The target is a lysozyme from Oppiidae.

Target sequence: MGAKIITLIALALMNMSICTGRSINGAGLELLKVSEGFVADFYHDQIGLKTIGYGHACKWQGCDGIHPPISKAEGTKILMKDLVQFEKCVERLVPAGLNDNQFSACVDFAFNMGCGAFGGSDILKQLRANNRVGAADAFLKYDEAGGRRIEGLTVRRRKDRELFLA

Starting nanobody, numbered sequentially along the chain: QVQLQESGGGSVQAGGSLKLSCAASGRISSLFAMGWFRQAPGQDREFVATIFDDGDTDYADSVKGRFTISRDNAKNTGYLQMNSLKPEDTAVYYCAAAESPRRKSNAPLPYWGQGTQVTVSS

The predicted pose of the binder on its target:
Amino acid sequence: MGAKIITLIALALMNMSICTGRSINGAGLELLKVSEGFVADFYHDQIGLKTIGYGHACKWQGCDGIHPPISKAEGTKILMKDLVQFEKCVERLVPAGLNDNQFSACVDFAFNMGCGAFGGSDILKQLRANNRVGAADAFLKYDEAGGRRIEGLTVRRRKDRELFLA
Amino acid sequence: QVQLQESGGGSVQAGGSLKLSCAASGRISSLFAMGWFRQAPGQDREFVATIFDDGDTDYADSVKGRFTISRDNAKNTGYLQMNSLKPEDTAVYYCAAAESPRRKSNAPLPYWGQGTQVTVSS
């Protein structure tokens, strides 16, 4: 009763402890940082949304504790916090079968396009059909806004696909 | 697809007022944000004001206290009331709108109007 039960309980507790959140890897984080760009001071983006750092939007995430100019190190800390909801989104929708590069490409997509867009995407459909090549190619479909191809999105989707396949 | 049409531009003496309108072909109550940007000759387009779907607003520092942005969902129209106008407010004013807060990597806004000229003389 003693050692065997204690071992099983400890293993169960350790497993529960290691099931915290999964995070974007370094390659994915760098892709995202390059794609979003860095601004050390507050600015208004193209829809008038007050923004700072690596695309941190004040309206939803708040900016009360942010005092510009910020460093790239502070911007990265803010970005990692912003990423958590999208990391959880990808984990929830694809709980198994992604290597770190594949997970990170999906996180970049969800961050850029939204969790709802990822959830309804051909990317997710192909992942659930175990078609890894088809999932990689499906990223390329998501380079439009308002019915028009946007070059910045095209470049980013190509980088997502390259990361996914790496 | 939303189409935007600005109106209400014109010429006015310094200290005067103008009210710009932005009529939308779609329901503006479904838009996440409507805003105003302006561009003077030889300069980049700059932010003026934005109003969000929850009624929240933001303004460029250069226009705070002088300009008021609003929207009237019944008339499907956004407005920019411009008071105490200065010669440096002279520009083409563009209405812009976004249907969602989707994050954008320096991508252009989905919808822009064609612009309306505002000229403020000394």
């Amino acid at each position: 009763m003693g050692a065997k039960i204690i071992t099983l309980i400890a293993l169960a507790l350790m497993n529960m402890s290691i099931c915290t959140g999964r995070s974007i890897n370094g390659a994915g984080l760098e892709l995202l940082k390059v794609s979003e760009g860095f601004v050390a001071d507050f600015y208004h983006d193209q829809i008038g949304l007050k923004t700072i750092g690596y695309g941190h939007a004040c309206k939803w995430q708040g900016c009360d504790g942010i005092h510009p100019p910020i460093s790239k190190a502070e911007g990265t800390k803010i970005l990692m916090k912003d990423l958590v909801q999208f990391e959880k989104c990808v984990e929830r929708l694809v709980p198994a079968g992604l290597n770190d590069n594949q997970f990170s490409a999906c996180v970049d997509f969800a961050f850029n396009m939204g969790c709802g867009a990822f959830g309804g995407s051909d990317i997710l459909k192909q992942l659930r059909a175990n078609n890894r090549v088809g999932a990689a190619d499906a990223f390329l479909k998501y380079d439009e806004a308002g019915g028009r191809r946007i070059e910045g999105l095209t470049v980013r989707r190509r980088k997502d696909r390259e990361l996914f396949l790496a | 697809q939303v189409q935007l049409q600005e109106s209400g531009g014109g010429s006015v003496q310094a200290g005067g007022s103008l009210k710009l309108s932005c009529a939308a072909s779609g329901r503006i109550s479904s838009l996440f944000a409507m805003g105003w940007f302006r561009q003077a000759p030889g300069q980049d387009r700059e932010f003026v004001a934005t109003i969000f779907d929850d009624g929240d607003t933001d303004y460029a520092d250069s226009v705070k206290g002088r300009f008021t942005i609003s929207r009237d969902n019944a008339k499907n129209t956004g407005y920019l009331q411009m008071n105490s106008l200065k010669p440096e407010d002279t520009a083409v004013y563009y209405c812009a709108a976004a249907e969602s807060p989707r994050r954008k990597s320096n991508a252009p806004l989905p919808y822009w109007g064609q612009g309306t000229q505002v000229t403020v003389s000394s």

All structures and binding effects described here are predicted by computation, not measured.

The first trial makes A33G/D54S/D58Y in the nanobody, and predicted binding is greatly reduced. In CDR2, Asp54 had a salt bridge to the target's Lys59 and Asp58 a hydrogen bond to its His44, while Ala33 in CDR1 only grazed its Ile47. The variant cannot be placed reliably. Losing two carboxylates is a plausible cause, though the effects cannot be separated.

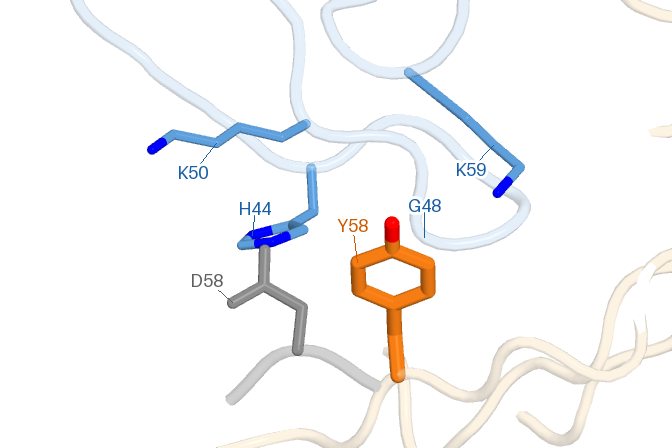
D58Y near the target's His44 and Lys59, with the old side chain gray, the new one orange and target residues blue. Dashes in these pictures mark polar contacts in a single prediction; some don't hold up in repeat predictions, and the text doesn't count them.

With T50Y/F52M/R103T, the nanobody is predicted to bind far worse, and its position is uncertain. Thr50 had donated a hydrogen bond to the backbone of the target's Ile47, Phe52 had rested against its Leu49 and Lys59, and Arg103 in CDR3 had made only faint contact. A bulky tyrosine may not fit where the small threonine did, but any of the three could be responsible.

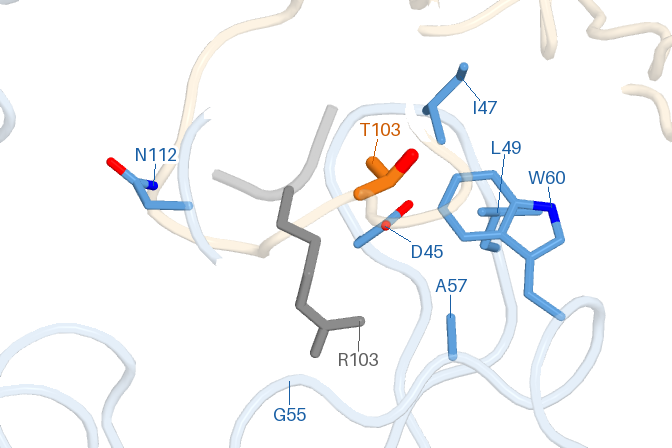
R103T with the target's Gly55, Ala57, Trp60 and Asn112.

S105I, in CDR3, leaves predicted binding essentially unchanged. Ser105 brushed the target's Ser35, Glu36, Asn112 and Arg156, a polar patch with little to offer a hydrophobic side chain. Isoleucine finds no lasting partner, and the nanobody's Pro108 loses contact with the target's Ile150. Ser105 stays.

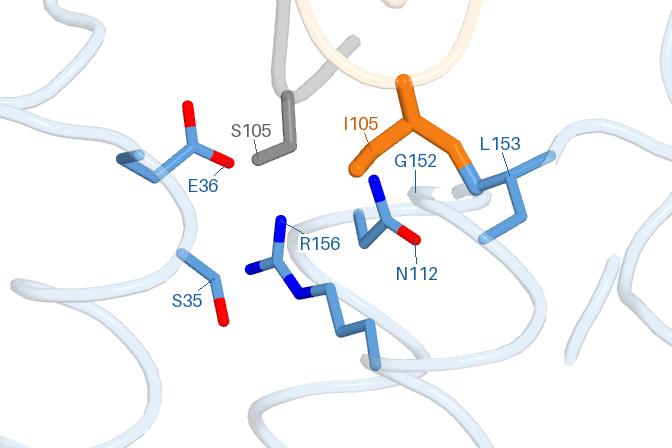
S105I with the target's Ser35, Glu36, Asn112 and Arg156.

Next comes F32E/R103Y/K104L, and the modelled interaction gets weaker. The nanobody shifts, bringing Tyr103 against the target's Trp60 and Phe86, and Leu104 against its Phe111. However, Phe32 in CDR1 had covered the target's Ile47 and Trp60, whereas glutamate merely skims Trp60, and Pro108 comes away from Ile150. The new hydrophobic contacts apparently do not repay these losses.

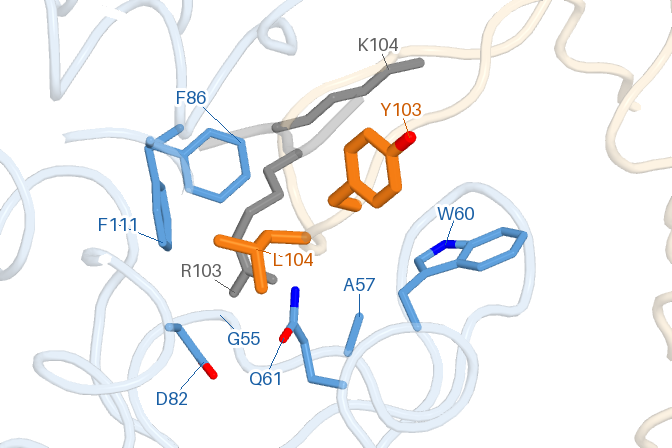
R103Y/K104L near the target's Trp60, Phe86 and Phe111, with the old binder laid onto the new pose.

F52Y alone is predicted to bind worse, with no dependable placement on the target. Tyrosine adds just a hydroxyl to the ring that lay against the target's Leu49 and Lys59. This suggests a snug, nonpolar site with little tolerance for a polar addition.

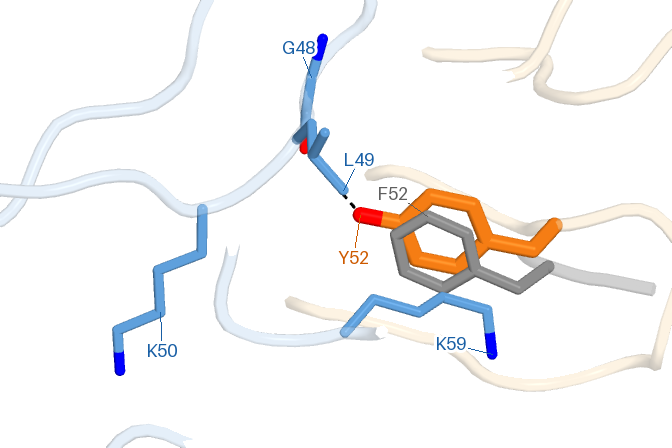
F52Y with the target's Gly48, Leu49, Lys50 and Lys59.

After S100L, predicted binding is about the same. This CDR3 serine had only a glancing contact with the target's Ile47, and leucine makes no persistent contact at all. Extra hydrophobic surface seems to offer little when it meets nothing, and the starting nanobody remains the best design so far.

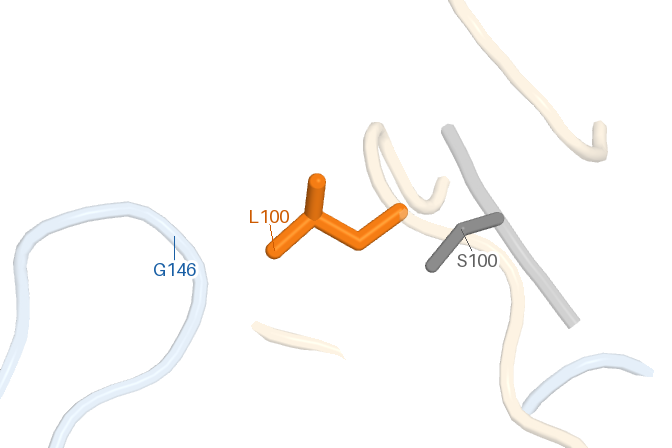
S100L with the target's Gly146.

A33I/F52P/L109F makes the modelled interaction much weaker. Ala33 was barely engaged, but Phe52 covered the target's Leu49 and Lys59, and Leu109 in CDR3 leaned on its Gln46. Proline removes the aromatic ring and constrains the CDR2 backbone, which may explain the result, although the unreliable model cannot single out one substitution.

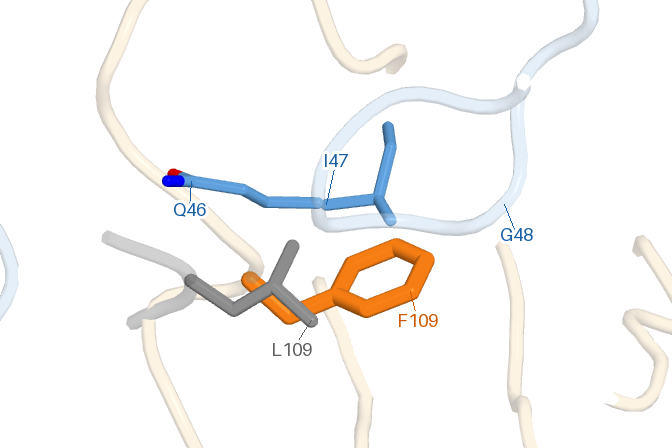
L109F near the target's Gln46, Ile47 and Gly48, with the variant laid onto the earlier design's pose.

For D58E/A107G/P108D, predicted binding is improved. Glu58 keeps the hydrogen bond and close contact with the target's His44, so a longer acid is accommodated. In CDR3, position 107 moves its light contact from the target's Gln46 to Ile150, while Asp108 gives up proline's hold on Ile150 and grazes Gln46 and Ile47. These contacts do not explain the gain, though glycine and the removal of proline may let the loop settle differently. All three substitutions are carried forward.

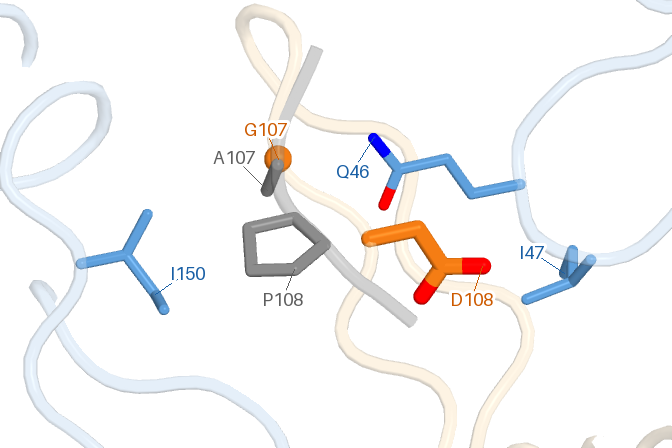
A107G/P108D with the target's Gln46, Ile47 and Ile150.

D54N is predicted to bind far worse than this new design, and the complex is no longer well defined. Asparagine is nearly the size of aspartate but is neutral, so it cannot form the salt bridge to the target's Lys59. Because this is the only substitution, it points strongly to a need for negative charge here, consistent with the earlier trial containing D54S.

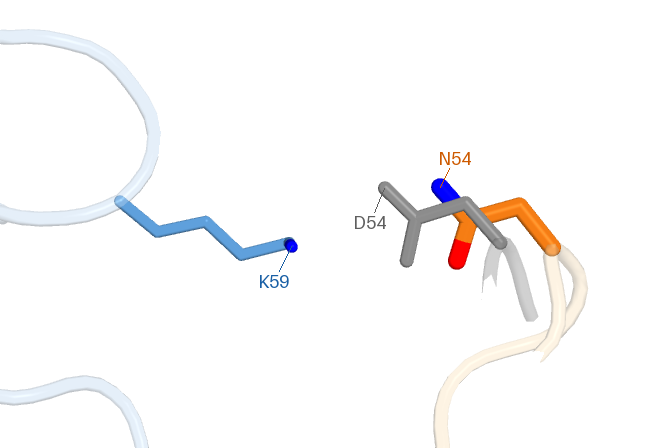
D54N with the target's Lys59.

With L109E, the modelled interaction gets stronger. In the best design so far, Leu109 only brushes the target's Ala145 and Ile150. Glutamate instead reaches toward its Arg148. The contact is light, but attraction between opposite charges is a reasonable explanation, and Glu109 is kept.

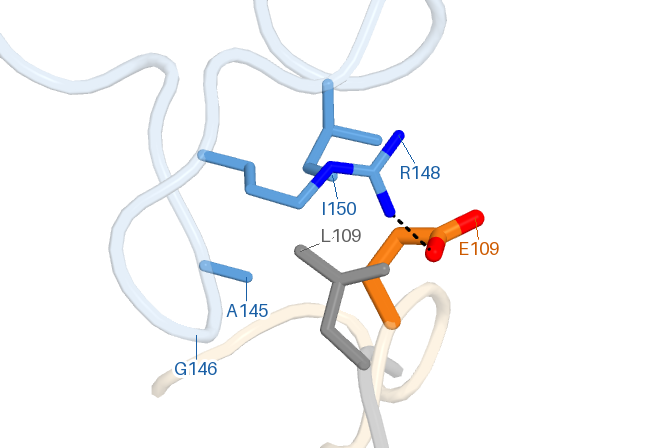
L109E with the target's Ala145, Gly146, Arg148 and Ile150.

F52I/Y59E/P101A sharply reduces predicted binding and leaves the nanobody without a clear position. Tyr59 had hardly met the target's His44, but Phe52 lay against its Leu49 and Lys59, and Pro101 in CDR3 against its Trp60. Isoleucine stays hydrophobic yet lacks a flat face, and alanine offers tryptophan less surface than proline does. Either change could contribute.

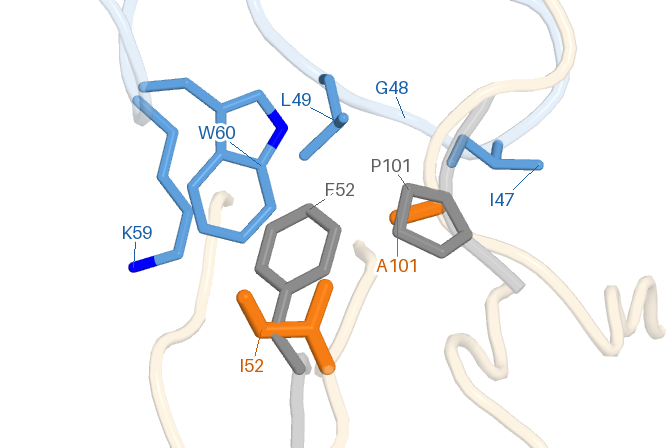
F52I/P101A with the target's Leu49, Lys59 and Trp60.

The nanobody carrying A96I/K104V/S105G is predicted to bind better. Ala96, at the base of CDR3, had no stable contact, whereas isoleucine reaches the target's Ile47. Val104 and Gly105 trade faint contacts around the target's Asn112 for a wider set of light ones, including Glu36 and Gln46, and Thr50 loses its contact with the target's Gly48. Added hydrophobic contact with Ile47 is an appealing explanation, but it is not tested alone. This becomes the best design so far.

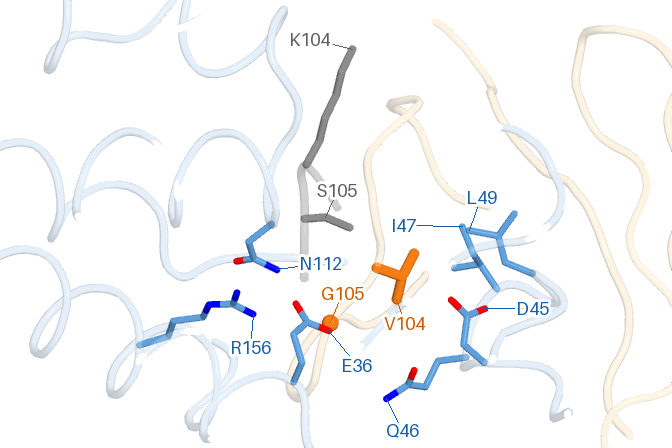
K104V/S105G near the target's Glu36, Gln46 and Asn112, with the old binder laid onto the new pose.

Under A33L/T50S/R103H, predicted binding is heavily reduced. Leu33 presses more fully against the target's Ile47 than alanine did, but Ser50 loses both threonine's contact with that residue and the hydrogen bond to its backbone. Arg103 had by now gained a hydrogen bond to the backbone of the target's Gly55, which the shorter histidine does not keep. Phe32 also separates from the target's Lys59. One new contact seems a poor exchange for these anchors.

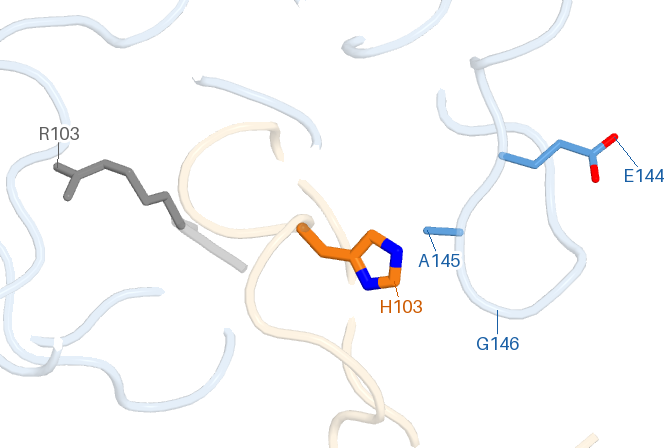
R103H near the target's Glu144, Ala145 and Gly146, with the old binder laid onto the new pose.

F32E/F52Y/D56E weakens the modelled interaction. Glu56 preserves the salt bridge to the target's Lys59, but Tyr52 loses Leu49, and Glu32 retains only a trace of Trp60 from phenylalanine's contacts with Ile47, Lys59 and Trp60. The nanobody shifts so that its Phe37 and Pro101 meet the target's Ile47, and the backbone of its Arg102 hydrogen-bonds to Trp60. These gains appear not to compensate for replacing two phenylalanines.

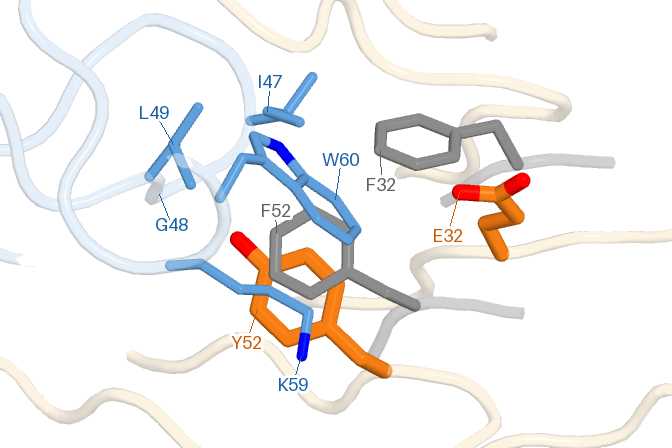
F32E/F52Y with the target's Ile47, Leu49, Lys59 and Trp60.

F52K is predicted to bind much worse, and no trustworthy arrangement emerges. Lysine removes the ring from the target's Leu49 and would bring a positive charge near its Lys59. Repulsion may add to the damage, but every variant replacing Phe52 fares worse, which suggests that the ring's shape and nonpolar character both matter.

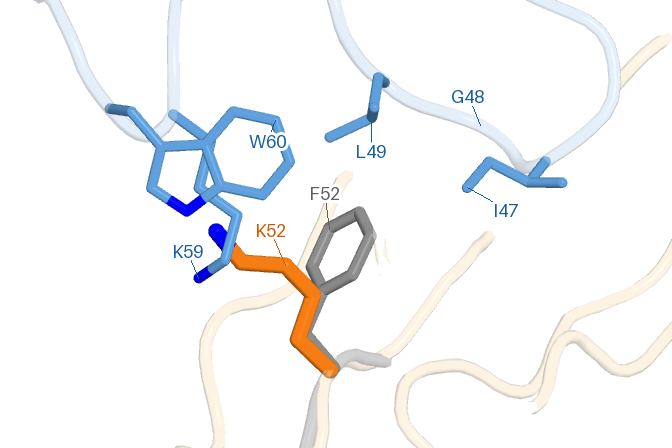
F52K near the target's Leu49 and Lys59, with the variant laid onto the earlier design's pose.

The best design overall carries D58E/A96I/K104V/S105G/A107G/P108D/L109E. It is predicted to bind far better than the starting nanobody, with moderate confidence in the modelled interface.

Final sequence: QVQLQESGGGSVQAGGSLKLSCAASGRISSLFAMGWFRQAPGQDREFVATIFDDGDTEYADSVKGRFTISRDNAKNTGYLQMNSLKPEDTAVYYCIAAESPRRVGNGDEPYWGQGTQVTVSS

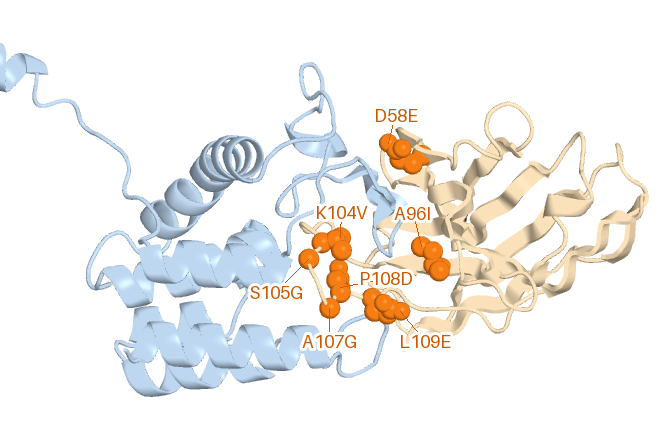
The final complex, with the target pale blue, the nanobody pale orange and side chains that differ from the start as orange spheres.

The predictions favor a binder that surrounds the target's Ile47 with nonpolar side chains, here Phe32, Ile96, Ala98 and Pro110, while Thr50 hydrogen-bonds to its backbone. The target's Trp60 is covered by the rings of Phe32 and Pro101. Its Lys59 calls for phenylalanine at binder position 52, shared with Leu49, and acids at 54 and 56. Of these, Phe52 and Asp54 have the clearest support from single substitutions.

Around this core, the predictions favor an acid at binder position 58 for the target's His44 and a long donor such as Arg103 for the backbone of its Gly55. They also favor Glu109, which in the final model forms a salt bridge with the target's Arg148 and a backbone hydrogen bond with its Gly146. They argue against replacing Phe52, neutralizing Asp54 and, less directly, altering Phe32 or Thr50. Larger hydrophobic side chains at positions 100 and 105, where they find no partner, bring no predicted benefit.